# Side-chain recognition between a nanobody and a SnoaL-like protein

The target is a SnoaL-like domain-containing protein from a Verrucomicrobiota bacterium, possibly one domain of it: MNEDAALSMLLRNLKHDQVYAKRISLDCVTFDTEEKTNAYFQFALRENHTAKCGGDPDTSPIVDRYRVYRASGKIEWLNAVEDNWQPYNRSRIK

The starting nanobody is: QVQLVETGGGLVQAGGSLRLSCAASGRTSDIKTMAWFRQAPGTEREFVALILGFGKTTYADSVKGRFVISRDNDKNMAYLQMNSLKSEDTAIYYCGAAGRYGLGPNIGDDPRTYWGQGTQVTVSS

Modelled complex:
């Protein structure tokens, strides 16, 4: 799958599972492609600090990182506390 | 490195329709989000609609059901079909393009967003 398809799949899962419903509106984030490999796309979800969304306009902190695998469509989430990639599971993403 | 040119603006009576076009040129392979914003005199630039490369759209509440955004990735074009126009739709309409995926109005405040020069839409009552 290409980059657009990978992001589309990630977004469908995040919205369906309401991962950020109590944390941040998806209207107030961007997704940056940090890495493209033969195996996966790596996306960073960042806060987009604006007058409407709030926060310091000079910063754009990372909320979470995801990998979407090109062949399988498998999604991984970076557990920043453990510093490792884990299978996507809404109950573990805090 | 991306240039945007809006066309299709003009004078139209309330209740009428207009279709805006935005042609992108330059490094268009990096465009992830295309959007329309508008600005009336004495106001801040206002989000109208955005569209991602795979077709996901987001609209301002004020235009939902009346405006339709679309894009043709092969031609590097975005379009805004504006129906049931009202006098409050009078503004300069700007096309925007970003090299990152924006999901809402905040893409317009990102300094990395490219903008066209705008096209005037005037709705007479």
């Amino acid at each position: 799958m290409n980059e657009d398809a990978a992001l589309s799949m990630l977004l469908r899962n995040l919205k369906h599972d309401q991962v950020y419903a109590k944390r941040i509106s998806l209207d107030c984030v961007t997704f940056d492609t940090e890495e493209k490999t033969n195996a996966y796309f790596q996306f960073a979800l960042r806060e987009n600090h604006t007058a409407k969304c709030g926060g310091d306009p000079d910063t754009s902190p990372i909320v979470d990182r995801y990998r979407v695998y090109r062949a399988s469509g498998k999604i991984e989430w970076l557990n920043a506390v453990e510093d490792n990639w884990q299978p996507y599971n809404r109950s573990r993403i805090k | 490195q991306v240039q945007l040119v809006e066309t299709g603006g003009g004078l139209v009576q309330a209740g009428g329709s207009l279709r805006l076009s935005c042609a992108a040129s330059g490094r268009t392979s990096d465009i992830k989000t295309m959007a329309w914003f508008r600005q009336a005199p004495g106001t801040e630039r206002e989000f109208v609609a955005l569209i991602l490369g795979f077709g996901k759209t987001t609209y301002a509440d004020s235009v939902k059901g009346r405006f339709v955004i679309s894009r043709d990735n092969d031609k590097n074009m975005a379009y805004l079909q504006m129906n049931s126009l009202k006098s409050e739709d009078t503004a300069i309409y700007y096309c925007g393009a970003a090299g990152r995926y924006g999901l809402g109005p905040n893409i317009g405040d990102d300094p990395r967003t490219y903008w066209g020069q705008g096209t005037q839409v005037t709705v007479s009552s």

The site spans a target helix bearing E3, D4, L7, S8 and L11, a strand including V29 to D32, and loops around D27 and T50. The binder's CDR1 and CDR2 meet the helix, while CDR3 reaches across all three elements. Numbering is sequential along each chain, without an antibody scheme.

All structures and binding outcomes here are predictions from a modelled interface, not measurements. Each trial makes replacements in the parent, the best design so far, and is compared with it.

## Trial 1

With R100->K and G104->R in CDR3, the modelled interaction gets much weaker, and the parent stays. R100 had formed a salt bridge to target D32 and a hydrogen bond to T30, while G104 grazed target D27. The variant has no reliable pose, so neither replacement can be singled out.

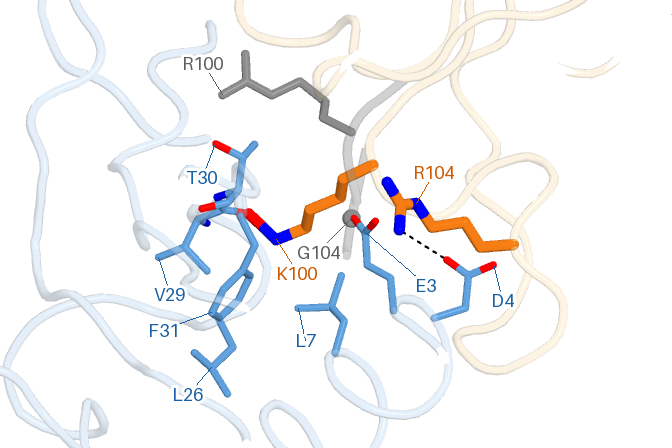
R100->K and G104->R near target V29, T30 and F31, with old side chains gray, new ones orange and target residues blue. The close-ups each come from a single predicted structure, whose polar contacts are dashed; the discussion ignores those that don't recur across predictions.

## Trial 2

G102->V makes binding more likely, by the model, and is carried forward. Glycine had no steady contact, whereas valine brushes target V29, T30 and N48. Binder K56 gains packing on target L11, and R100 loses its hydrogen bond. Such light contacts explain little, though the branched side chain may stiffen CDR3.

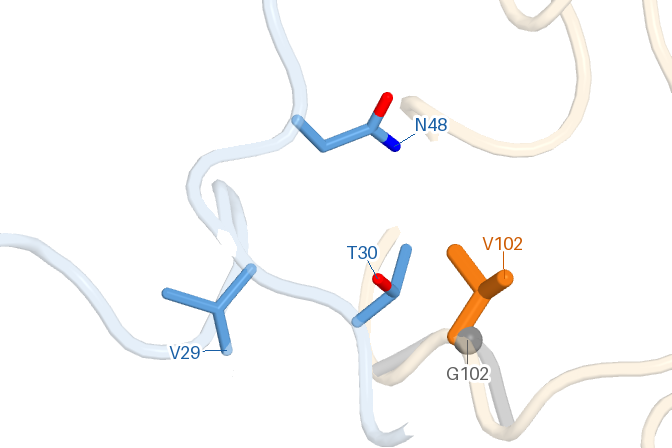
G102->V beside target V29, T30 and N48.

## Trial 3

N106->E weakens the modelled interaction and is dropped. Asparagine hydrogen-bonded to the backbone of target D27 and rested on C53. Glutamate packs on target T50 and C53 but loses that bond. Its negative charge may be unwelcome near the acidic D27.

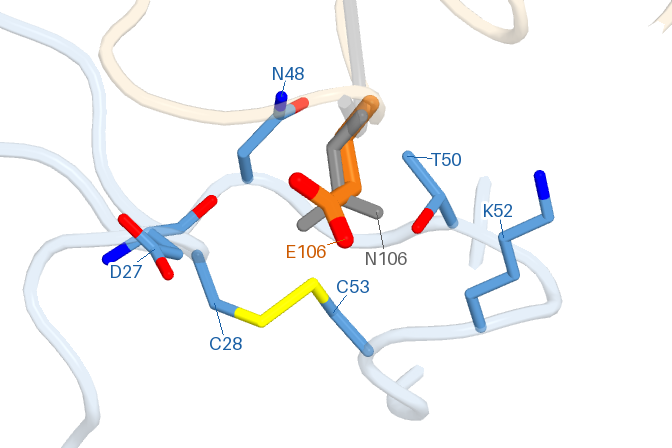
N106->E among target D27, T50 and C53.

## Trial 4

F54->N in CDR2, together with V102->S, leaves predicted binding about level, so the parent stands. The phenylalanine lay across target D4, L7 and S8. Asparagine keeps the D4 contact and hydrogen-bonds to S8, perhaps offsetting the lost packing. S102 still skims target V29 and T30.

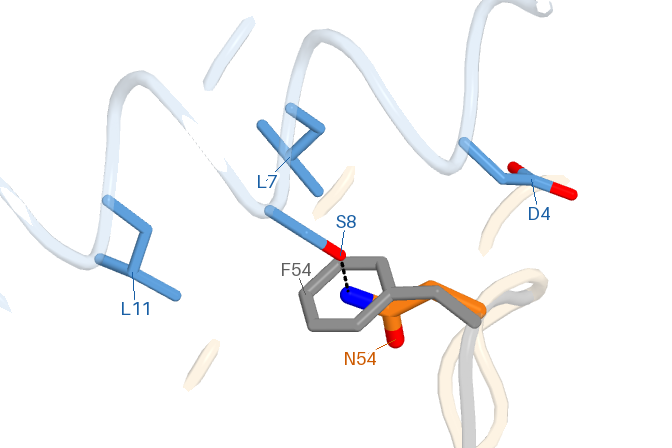
F54->N against target D4, L7, S8 and L11.

## Trial 5

The pair L103->N and G104->N is far less likely to bind, by the model, and is discarded. L103 had nestled against target L11, L26 and F31, a hydrophobic patch that would poorly repay burying an amide. Without a dependable pose, however, the loss of the neighbouring glycine is an equally possible cause.

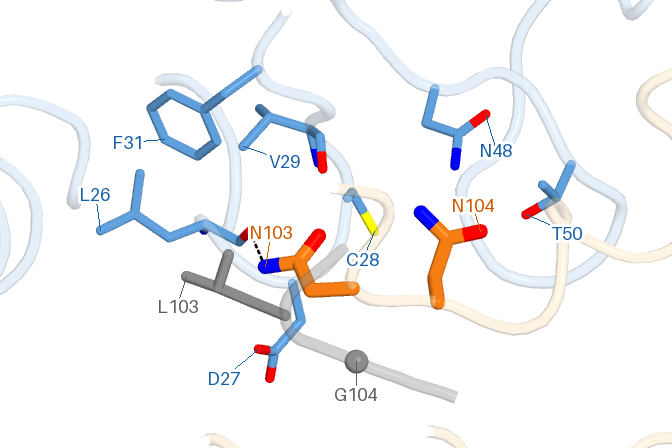
L103->N and G104->N near target L26, D27, V29 and F31.

## Trial 6

Combining G53->E and Y101->F sharply weakens the modelled interaction, leaving no trustworthy pose, and the parent stays. Y101 had packed on target E3, L7 and F31, hydrogen-bonded to D4, and paired backbones with F31. Phenylalanine lacks its hydroxyl, while E53 would put a negative charge where glycine skimmed target D4. Either could be costly.

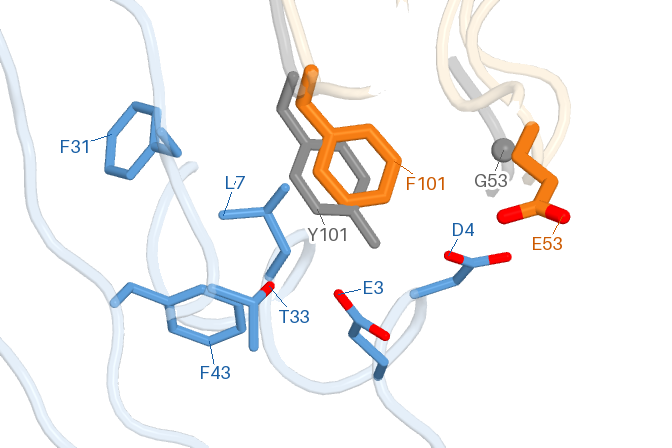
Y101->F and G53->E near target E3, D4, L7 and F31.

## Trial 7

After F54->V and Y101->R, binding is much less likely, by the model, and both are dropped. No convincing pose emerges. Two rings that packed on target L7 are removed together. Arginine might complement target E3 and D4, but it is probably a poor substitute against the hydrophobic L7 and F31.

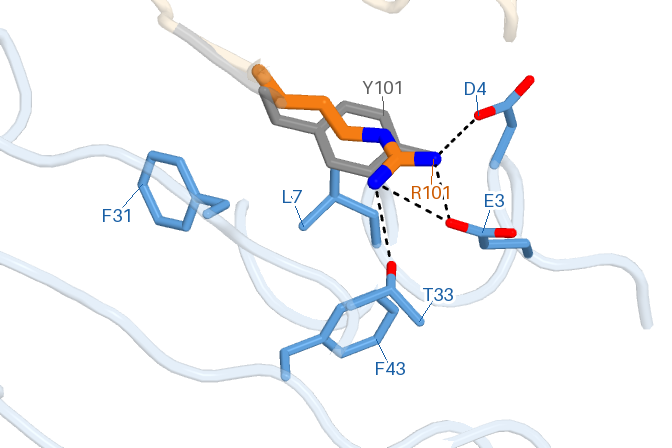
Y101->R beside target E3, D4, L7 and F31.

## Trial 8

Y101->S with D109->Q gives a far weaker modelled interaction, and the parent remains. Serine has a hydroxyl but seems too short to cover target L7 and F31 and also reach D4. D109 had only packed on target T50, which makes the tyrosine the likelier loss, although no reliable pose confirms this.

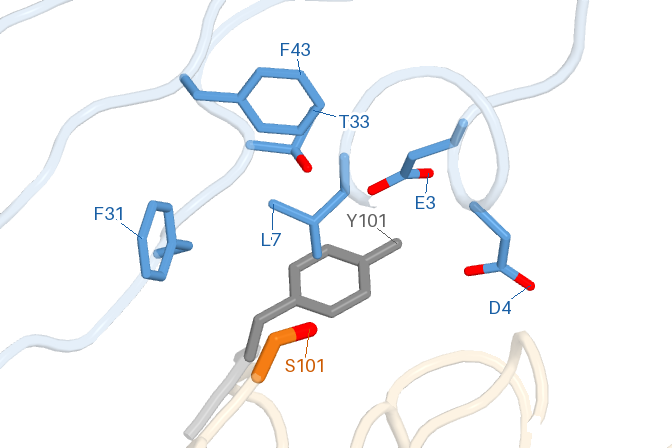
Y101->S near target D4, L7 and F31.

## Trial 9

K56->N in CDR2 makes little difference to predicted binding and is not kept. Lysine packed on target L11 but lay near the like-charged K15. Asparagine gives up both and hydrogen-bonds to target S8. Elsewhere, binder Y101 gains a hydrogen bond to target E3, and D109 a salt bridge to target K52. The gains and losses appear to balance.

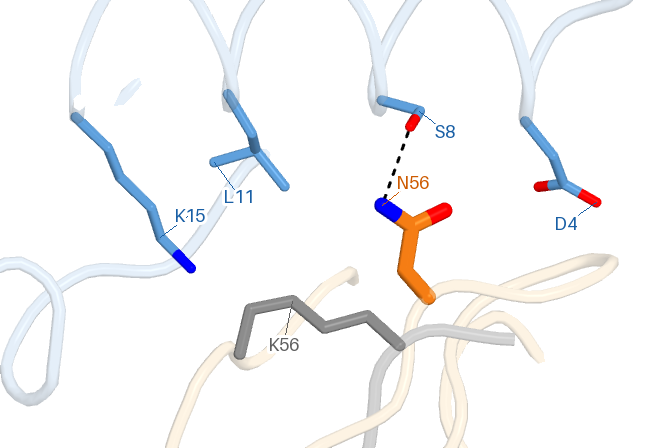
K56->N facing target S8, L11 and K15.

## Trial 10

With D109->E, the modelled interaction is essentially unchanged, so the parent is retained. The longer acid still rests on target T50 and adds a hydrogen bond to the A51 backbone. That bond may be worth little if water can satisfy the same groups.

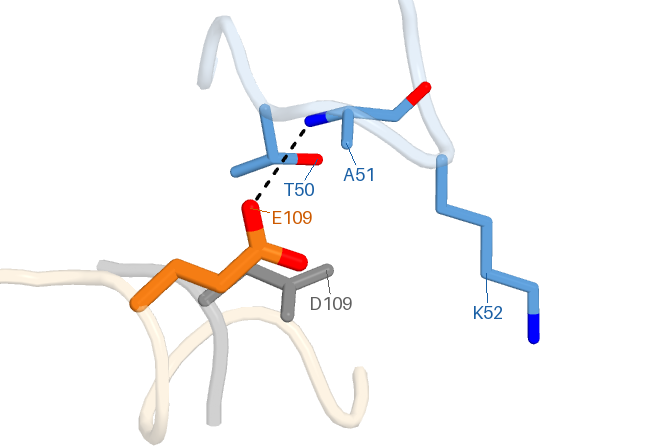
D109->E beside target T50, A51 and K52.

## Trial 11

F54->L and Y101->R make the design far less likely to bind, by the model, and are set aside. Leucine preserves more hydrophobic bulk against the target helix than valine did in trial 7, yet again no credible pose forms. Suspicion falls on the shared replacement of Y101, with its packing on target L7 and F31.

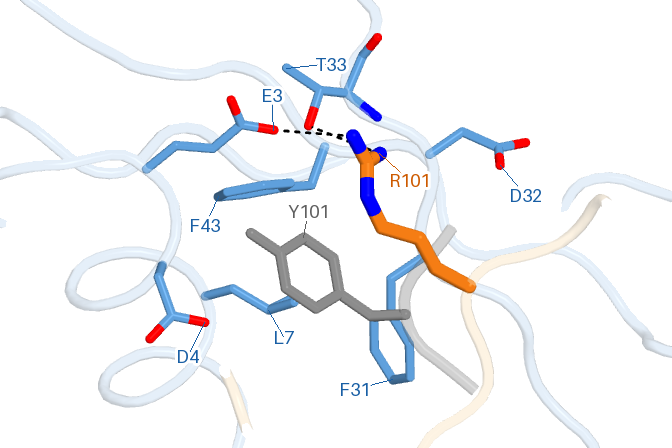
Y101->R among target D4, L7, F31 and D32.

## Trial 12

With N106->L and I107->R, the modelled interaction gets much stronger, and this design becomes the parent. L106 gives up asparagine's contacts and makes no steady ones. Where isoleucine had none, R107 packs on target T50 and P57 and hydrogen-bonds to the P57 backbone.

Other binder residues adjust. L103 pairs backbones with target V29, Y101 hydrogen-bonds to E3, and F54 reaches L11. R100 loses its salt bridge to target D32, and D109 leaves T50. CDR3 seems to seat better overall, though the credit cannot be divided between the replacements.

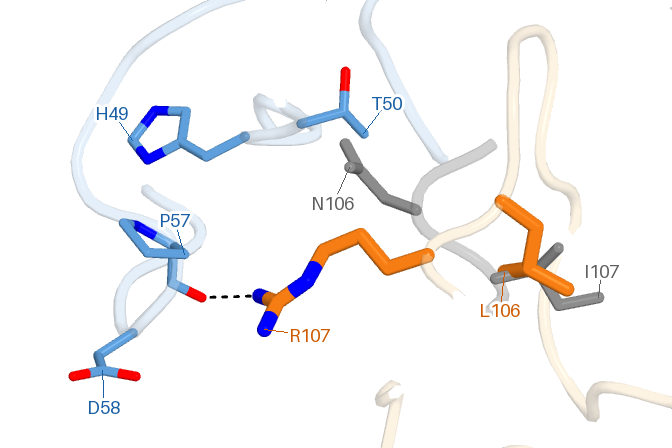
N106->L and I107->R near target T50, P57 and D58, with the old binder laid onto the new pose.

## Trial 13

P105->G and R107->K lower the predicted likelihood of binding, and neither is kept. G105 retains proline's backbone hydrogen bond to target N48. K107 still touches target T50 and bonds to the P57 backbone, but no longer packs on P57. Binder L103 loses its hold on target V29, while R100 regains its salt bridge. A more flexible loop or the missing guanidinium could be responsible.

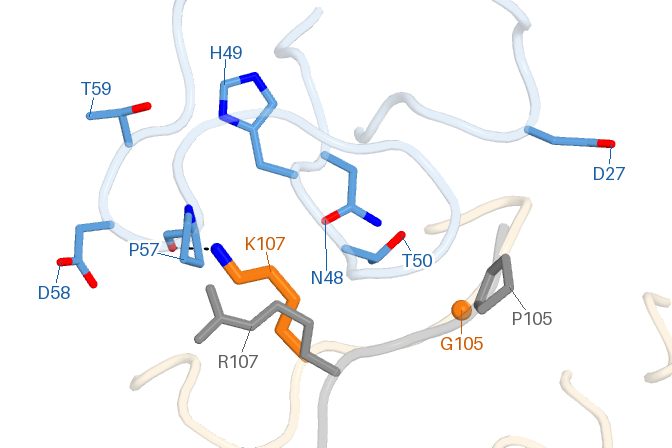
R107->K and P105->G near target N48, T50 and P57.

## Trial 14

Under G104->R and R107->N, the modelled interaction weakens greatly, so the parent stands. G104 made a backbone-to-backbone hydrogen bond with target D27, whereas arginine only packs there. N107 touches target T50 but loses P57, probably for lack of reach. Binder L103 also loses its backbone pairing with target V29, and the return of R100's salt bridge does not compensate.

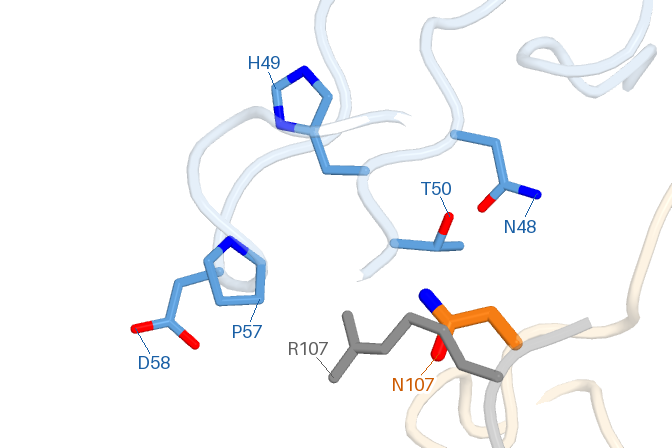
R107->N near target T50 and P57.

## Trial 15

R100->V with T113->V is more likely to bind, by the model, and both are carried forward. Arginine packed on target T30 and D32, while valine touches only D32. Position 113 makes no steady contact before or after. Binder R112 gains a hydrogen bond to target N48, and L103 lets go of L26. A compact residue at 100 may let CDR3 settle, but the two effects are not separated.

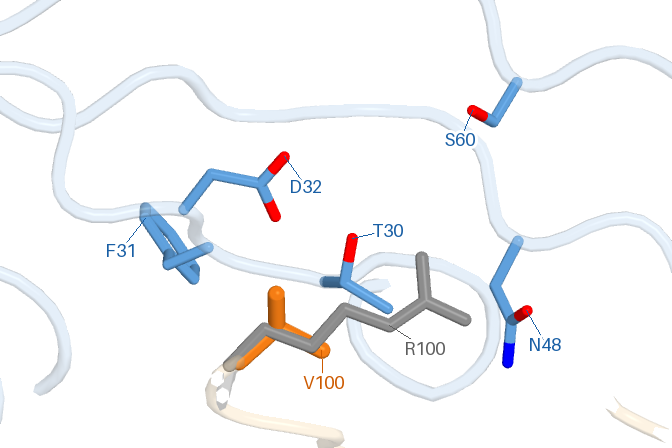
R100->V beside target T30, F31 and D32.

## Trial 16

Y101->L makes the modelled interaction far weaker and is dropped. Leucine keeps the packing on target L7 and F31 and the backbone pairing with F31, but loses the hydrogen bonds to E3 and D4. Binder L103 also comes away from target V29, and F54 from D4. This lone replacement suggests that hydrophobic contact is insufficient without tyrosine's reach and hydroxyl.

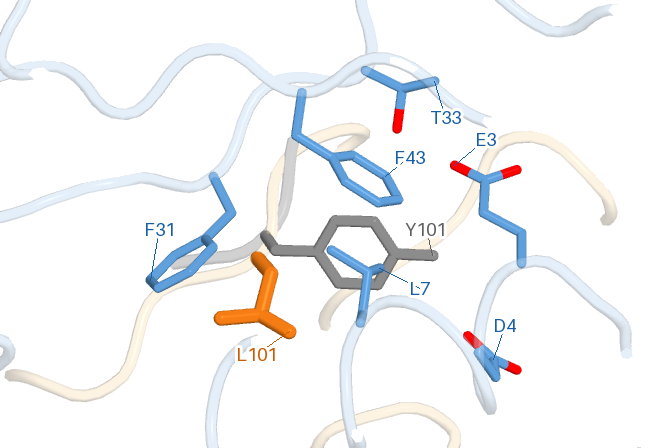
Y101->L among target E3, D4, L7 and F31.

## What the predictions favor

The best design comes from trial 15 and carries R100->V, G102->V, N106->L, I107->R and T113->V. Its interface is confidently modelled, and it is predicted to be far more likely to bind than the start.

Its sequence is: QVQLVETGGGLVQAGGSLRLSCAASGRTSDIKTMAWFRQAPGTEREFVALILGFGKTTYADSVKGRFVISRDNDKNMAYLQMNSLKSEDTAIYYCGAAGVYVLGPLRGDDPRVYWGQGTQVTVSS

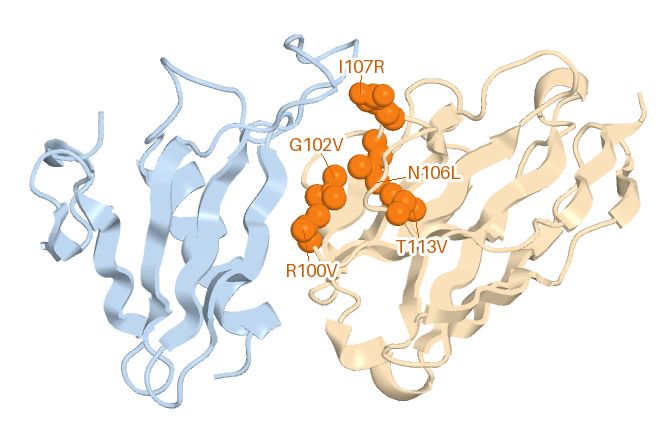
The final complex, with the target pale blue, the binder pale orange and side chains that differ from the start as orange spheres.

The predictions favor tyrosine at binder position 101, with its ring on target L7 and F31 and its hydroxyl toward E3 and D4. They also favor a hydrophobic L103 against target L11, V29 and F31, and a long R107 reaching T50 and P57, although these two were changed only in pairs. Backbone hydrogen bonds to target V29, F31, N48 and P57 complete the CDR3 grip, and valine is preferred over glycine at binder position 102.

The periphery seems more tolerant, accepting asparagine at binder position 54 (tested alongside S102) or 56, and glutamate at 109. The salt bridge to target D32 is dispensable. The models argue against an acid at binder position 106, against replacing Y101 and, on paired evidence only, against adding a side chain at G104.